# Fitting a minibinder to the sulfur relay protein TusD/DsrE

The binder covers a surface of TusD/DsrE from Idiomarinaceae that comprises the C-terminal strand, a largely hydrophobic helix face, and a neighbouring tyrosine and arginine.

Target sequence: MSKLCLVLQRSINEASFSERALRFARQAVSEGHQLNCVFFYRQSVDHAQNNLNGDSKALQQQWQSFSQQSQVPLVACHTVAERLNINDFAEGFEDSGLTALVAAMAQADRTLQF

Starting 90-residue minibinder: GLKKIIEKIEKLFEEAEKQEDAAIVPQAEVEFDNGNTMQIWLNNIFSEDGFAGVVVEDKDGNEILEDSFDEDLTPEEYKEKILELVKKYQ

All structures and outcomes here are computed, not measured, with each effect judged by comparing modelled interfaces. Each mutant is made from the running best, initially the starting design. Residues are the binder's unless marked as the target's.

## Trp41 to Glu, Glu66 to Leu, Ser68 to Val

All three original residues meet the helix: Trp41 at target Met105 and Ala106, Glu66 at target Thr99, Val102 and Ala103, and Ser68 at target Leu98. What is the binding outcome?

Predicted binding is impaired. Val68 reaches more of the helix, but Glu41 loses target Ala106 and Leu66 gives up a hydrogen bond. A charge beside target Met105 may also be costly.

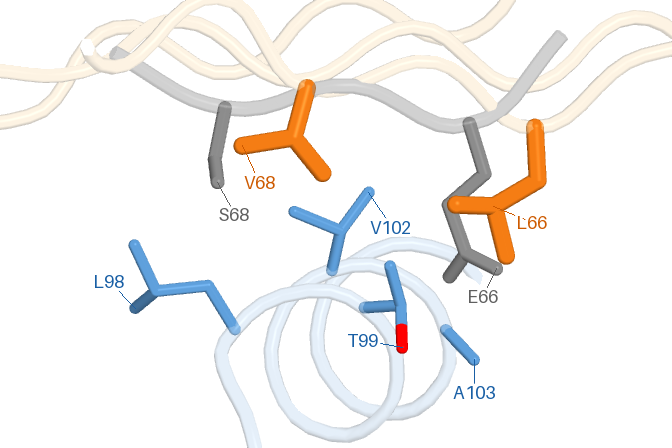
Glu66 to Leu and Ser68 to Val near target Leu98, Thr99, Val102 and Ala103, with old side chains gray, new ones orange and target residues blue. The close-ups each come from a single predicted structure, whose polar contacts are dashed; the discussion ignores those that don't recur across predictions.

## Glu66 to Asn

Glu66 lies against the helix and hydrogen-bonds to the backbone of target Ala103. How does asparagine look for binding?

Very promising: predicted binding improves greatly, and this becomes the running best. Asn66 bonds instead to the backbone of target Thr99, still touching that residue and target Val102. A short, neutral amide probably suits this mostly nonpolar surface better than a carboxylate.

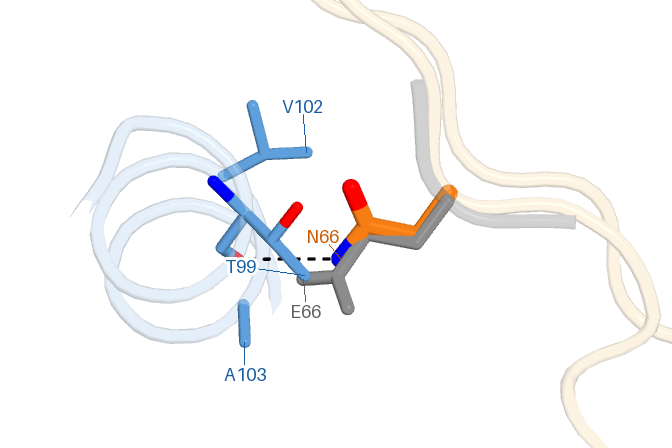
Glu66 to Asn beside target Thr99, Val102 and Ala103.

## Ala23 to Lys, Asn44 to His, Asn66 to His

Ala23 pairs backbones with target Gln113, Asn44 grazes target Gln9 and Gln113, and Asn66 bonds to target Thr99. Would these substitutions be expected to raise or lower binding?

Lower it sharply, most likely. The binder cannot be placed reliably, so no contacts explain the loss.

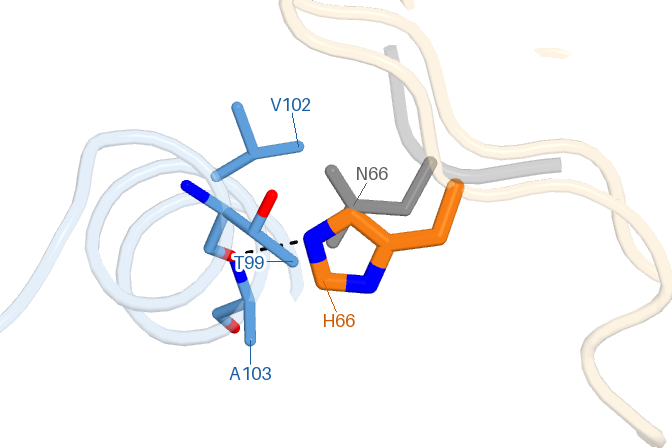
Asn66 to His beside target Thr99, Val102 and Ala103.

## Ala22 to Met, Ile24 to Val, Glu48 to Trp, Gly50 to Asn

In one loop, Ala22 skims target Gln113 and Ile24 rests on target Leu112. In another, Glu48 brushes target Arg42, to which Gly50's backbone bonds. Is this mutant weaker or stronger?

Much weaker in prediction, with no dependable binding arrangement. Losing glycine might strain its loop, but no substitution is isolated.

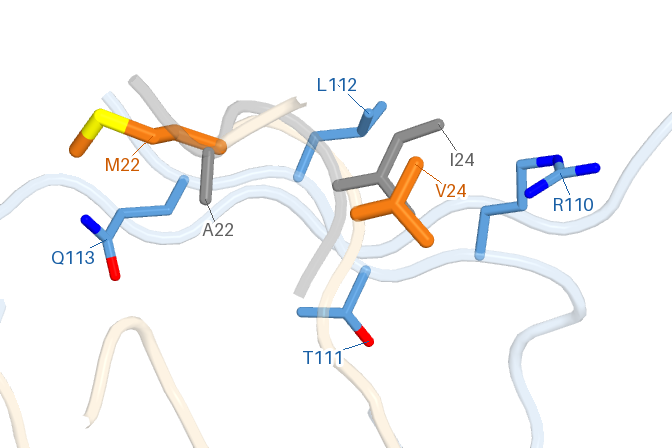
Ile24 to Val and Ala22 to Met along target Arg110 through Gln113.

## Ala22 to Gln, Phe51 to Ser, Val54 to Ala

Phe51, on the third strand, nestles against target Tyr41, Leu101 and Met105. Ala22 and Val54 only graze target Gln113 and Val102, respectively. Do these substitutions strengthen binding?

No, predicted binding gets far weaker, and the binder's position is uncertain. Removing the phenyl ring from a hydrophobic patch is a plausible cause.

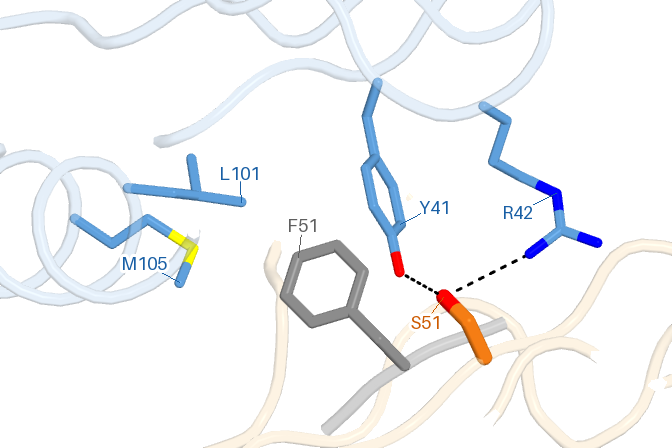
Phe51 to Ser near target Tyr41, Arg42, Leu101 and Met105.

## Trp41 to Val, Asp49 to Gln, Asp67 to Met

Trp41 covers target Met105 and Ala106, Asp49's backbone bonds to target Gln9 and Arg42, and Asp67 skims target Val102. Which word describes the predicted effect on binding?

Decline. Val41 loses target Ala106, Gln49 loses target Gln9, and Asn66 slips off target Val102. Gains by Val25, Gln27 and Gln39 along the helix apparently fail to compensate.

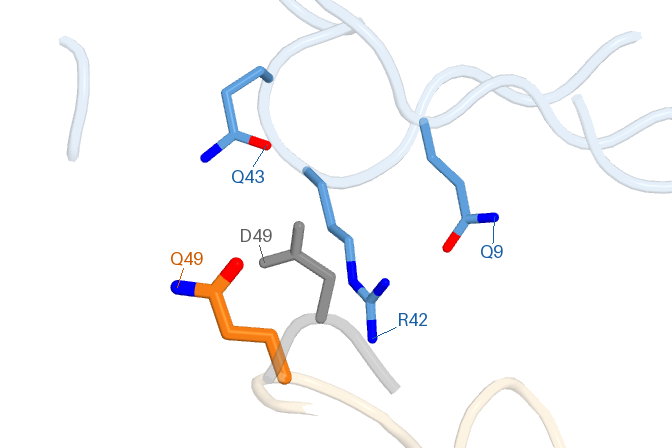
Asp49 to Gln near target Gln9, Arg42 and Gln43.

## Ile24 to Met, Asn43 to Gln, Asp49 to Ser

Ile24 touches target Leu112, Asn43 bonds to target Gln113, and Asp49 holds target Gln9 and Arg42. What happens to binding?

It is predicted to suffer. Met24 moves to target Arg110, and Ser49 keeps only glancing contacts. The loosened loops may outweigh new bonds from Gln43 and Asn44 to target Gln9.

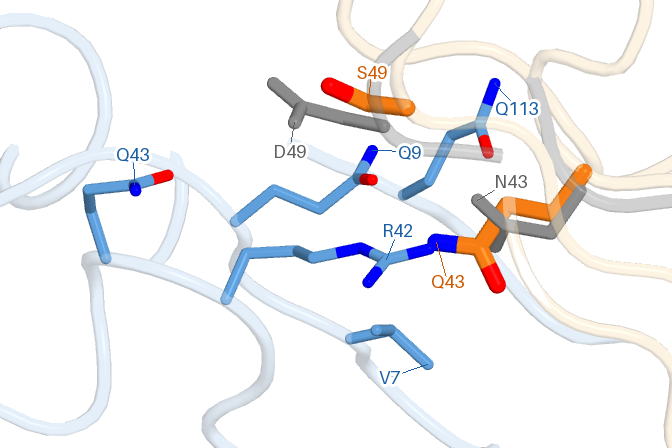
Asn43 to Gln and Asp49 to Ser near target Gln9, Arg42 and Gln113.

## Ala22 to Ser, Ala23 to Trp, Ile24 to His, Asn44 to Thr

Ala22, Ala23 and Ile24 run alongside target Leu112 and Gln113, while Asn44 brushes target Gln9 and Gln113. How does this combination look?

Very poor: modelled binding deteriorates badly, with no trustworthy placement. Bulky rings might disrupt the backbone pairing with the target strand.

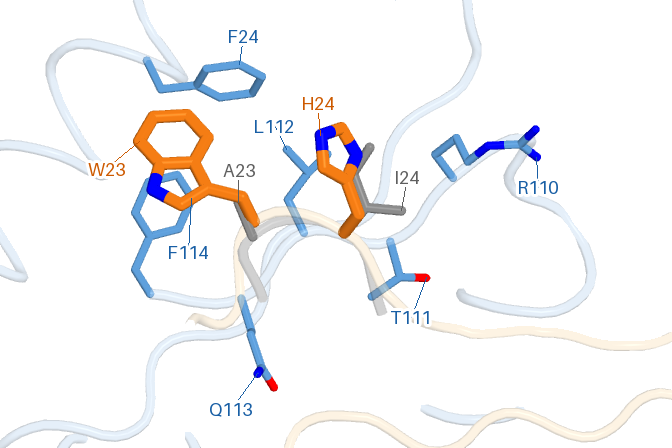
Ala23 to Trp and Ile24 to His, overlaid on the earlier pose, near target Phe24 and Arg110 through Phe114.

## Ala22 to Asn, Ala23 to Met, Asn66 to His

Both alanines adjoin target Gln113, and Asn66 sits on target Thr99 and Val102. Should binding be expected to rise or fall?

Fall, most likely. Asn22 has no stable partner, yet Met23 and His66 preserve the hydrogen bonds and add target Phe114 and Ala103, respectively. These contacts do not explain the decline.

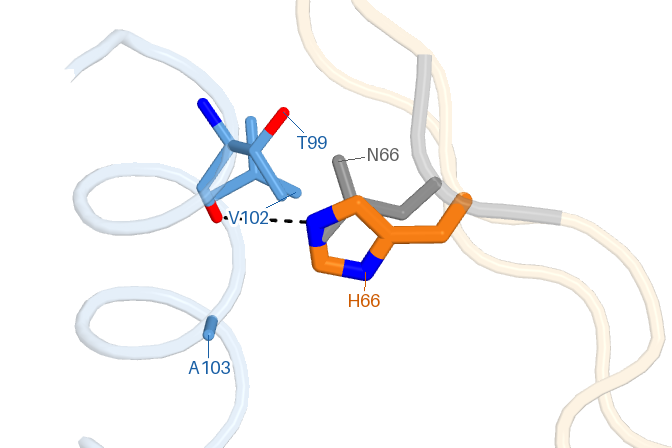
Asn66 to His against target Thr99, Val102 and Ala103.

## Ala22 to Asp, Ala23 to Gly, Ile24 to Val, Trp41 to Tyr

The three loop residues line target Leu112 and Gln113, while Trp41, on the second strand, covers target Met105 and Ala106. Is the result weaker or stronger?

Stronger, as modelled, and all four substitutions enter the running best. Asp22 forms a salt bridge with target Arg20 and touches target Phe114. Gly23 keeps the backbone pairing, Val24 keeps target Leu112, and binder Tyr41 keeps target Met105. The new charge pair may help, though its share cannot be separated.

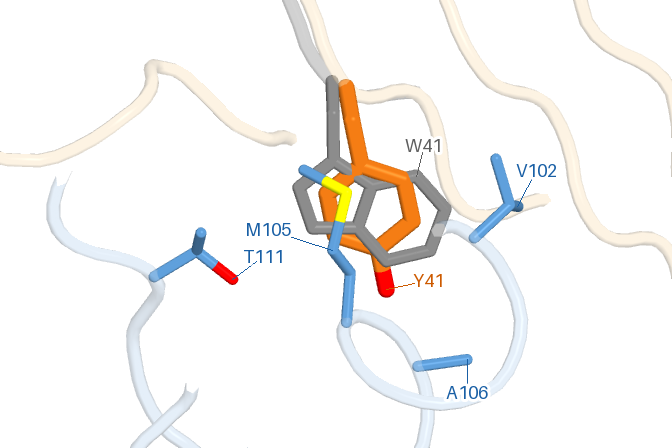
Trp41 to Tyr near target Val102, Met105, Ala106 and Thr111.

## Glu20 to His, Asp22 to Met, Phe51 to Met, Asp70 to Val

Glu20 grazes target Gln113, Asp22 pairs with target Arg20, Phe51 covers the hydrophobic patch, and Asp70 bonds to target Tyr41 and Arg42. Does replacing them strengthen binding?

No, computed binding is far weaker, and no convincing complex emerges. Removing two interacting carboxylates and an aromatic ring probably undermines several anchors at once.

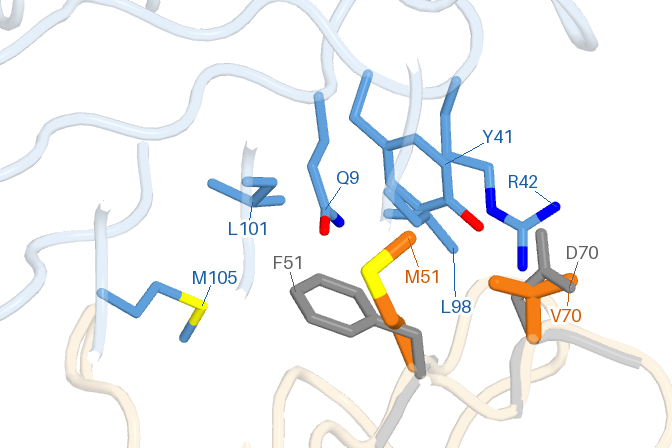
Phe51 to Met and Asp70 to Val, overlaid on the earlier pose, near target Tyr41, Arg42, Leu98 and Leu101.

## Leu83 to Phe

Leu83, in the binder's second helix, has no lasting target contact. What is the predicted consequence for binding?

None. Phe83 also stays off the interface, which presumably explains the similar result. The running best keeps leucine.

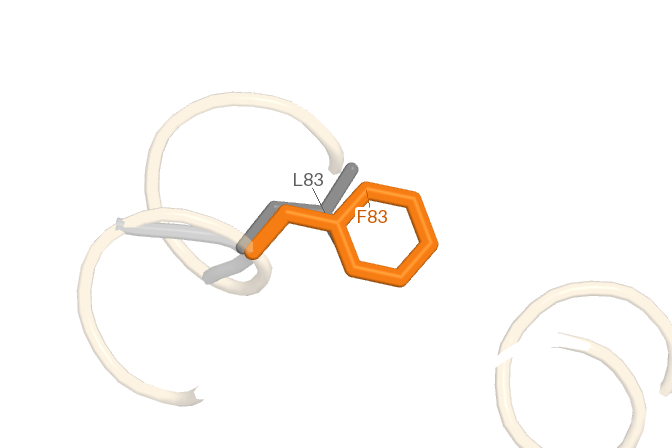
Leu83 to Phe, with no target residue close enough to draw.

## Glu20 to Val, Val24 to Ile, Asp70 to Glu

Glu20 skims target Gln113, Val24 touches target Leu112, and Asp70 meets target Tyr41, Arg42 and Leu98. How does binding fare?

It is impaired in the model. Val20 disengages, while Ile24 retains its partner. Glu70 loses the backbone bond to target Arg42, and Asn44 loses a bond to target Gln113. The longer acid may displace its loop.

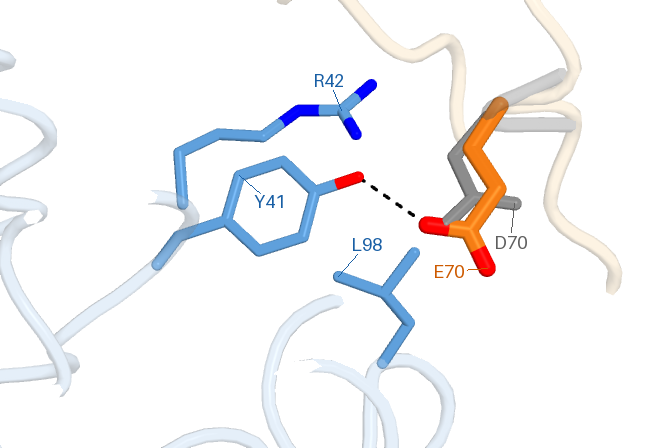
Asp70 to Glu beside target Tyr41, Arg42 and Leu98.

## Gln19 to His, Gln27 to Met, Tyr41 to Leu, Asp49 to His

Both glutamines lightly brush the target's C-terminal stretch, binder Tyr41 rests on target Met105, and Asp49 holds target Arg42. How do the prospects look?

Very poor: predicted binding drops steeply. The binder shifts, and although Met27 and Leu41 gain helix contacts, Asp22 loses target Arg20 and Phe114. The extra hydrophobic packing seems to come at that loop's expense.

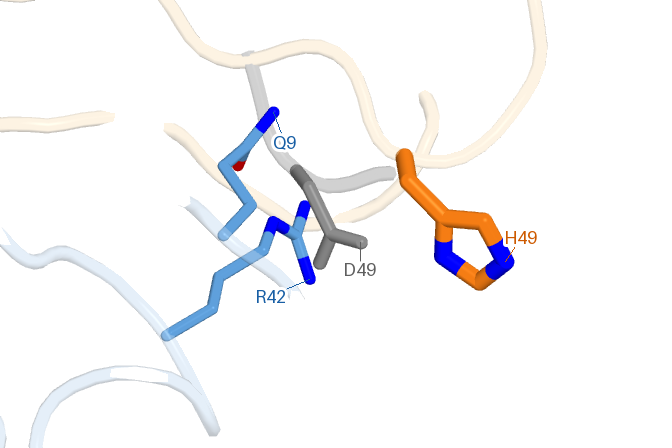
Asp49 to His near target Gln9 and Arg42.

## Asp21 to Leu, Tyr41 to Arg, Asp49 to Ser, Phe51 to Leu

Asp21 forms a salt bridge with target Arg10, Asp49 contacts target Arg42, and both aromatics touch target Met105. Would these substitutions be expected to raise or lower binding?

Lower it greatly, most likely, leaving the binder's placement unresolved. Losing both rings and putting a charge by the hydrophobic helix may be responsible.

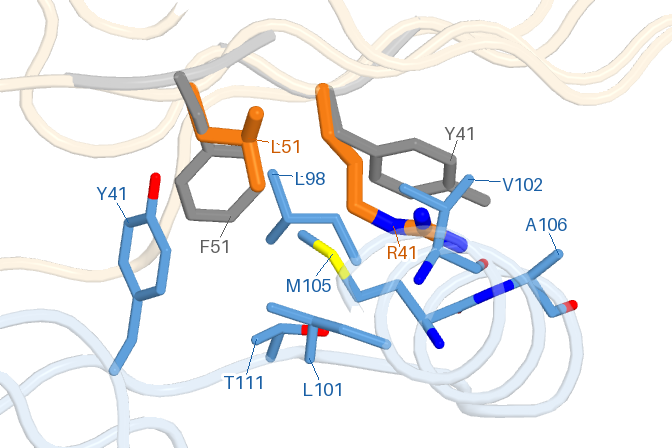
Phe51 to Leu and Tyr41 to Arg, overlaid on the earlier pose, near target Tyr41, Leu101, Met105 and Ala106.

## Asp21 to Glu

Besides pairing with target Arg10, Asp21 bonds through its backbone to target Gln113. Is binding weaker or stronger with glutamate?

Neither: predicted binding is about the same, and the running best stands. Glu21 loses both interactions and merely grazes target Gln113, suggesting that they contribute little.

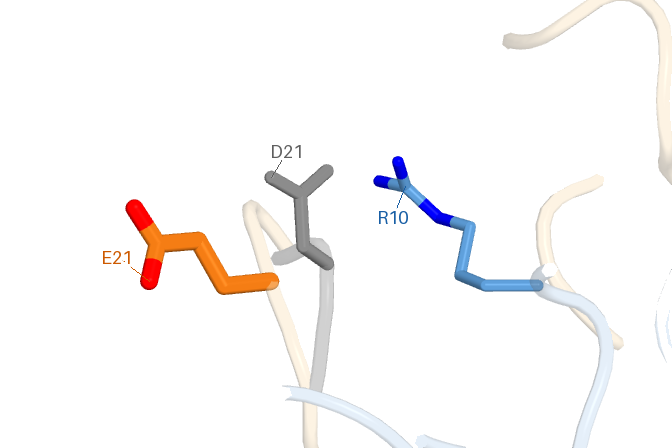
Asp21 to Glu near target Arg10.

## Asp21 to Gly, Glu29 to Arg, Ser68 to Ala

Asp21 engages target Arg10 and Gln113, Glu29 on the first strand has no consistent target partner, and Ser68 on the fourth touches target Leu98. Do these substitutions strengthen binding?

Yes, predicted binding strengthens, and all three are kept. Gly21 retains the backbone bond without the salt bridge, Arg29 makes no lasting contact, and Ala68 stays on target Leu98. Alanine may suit that nonpolar neighbour better, but the contacts do not settle the cause.

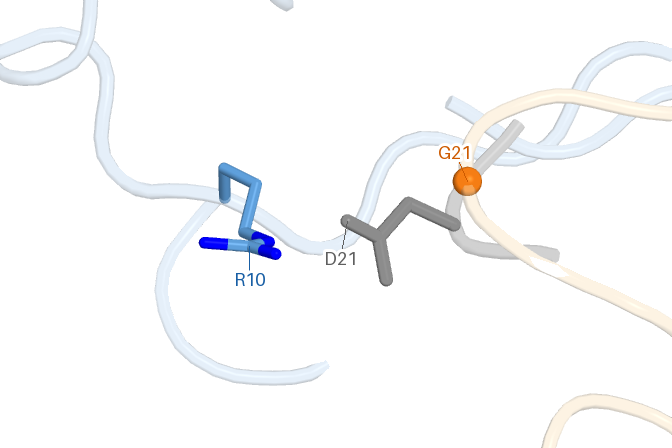
Asp21 to Gly near target Arg10.

## What this target wants

The overall best design carries Gly21, Asp22, Gly23, Val24, Arg29, Tyr41, Asn66 and Ala68, and is predicted to bind far better than the start.

Its sequence: GLKKIIEKIEKLFEEAEKQEGDGVVPQARVEFDNGNTMQIYLNNIFSEDGFAGVVVEDKDGNEILNDAFDEDLTPEEYKEKILELVKKYQ

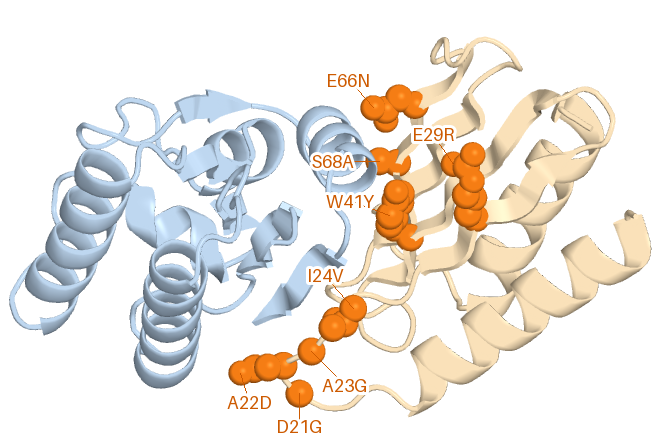
The final complex, with the target pale blue, the binder pale orange and side chains that differ from the start as orange spheres.

Along the target strand, the predictions favor a compact loop: Gly23 and Val25 pair backbones with target Gln113 and Thr111, a branched hydrophobic residue at 24 meets target Leu112, and an acid at 22 faces target Arg20.

Over the helix, they favor aromatics at 41 and 51, a small residue at 68, and asparagine at 66, the only gain traced to a single substitution. Around target Tyr41 and Arg42, they favor keeping Asp49, Gly50 and Asp70.

On the less certain evidence of combined substitutions, the predictions disfavor bulk at binder position 23, charge at 41, loss of either aromatic ring, and replacement of the aspartates beside target Arg42.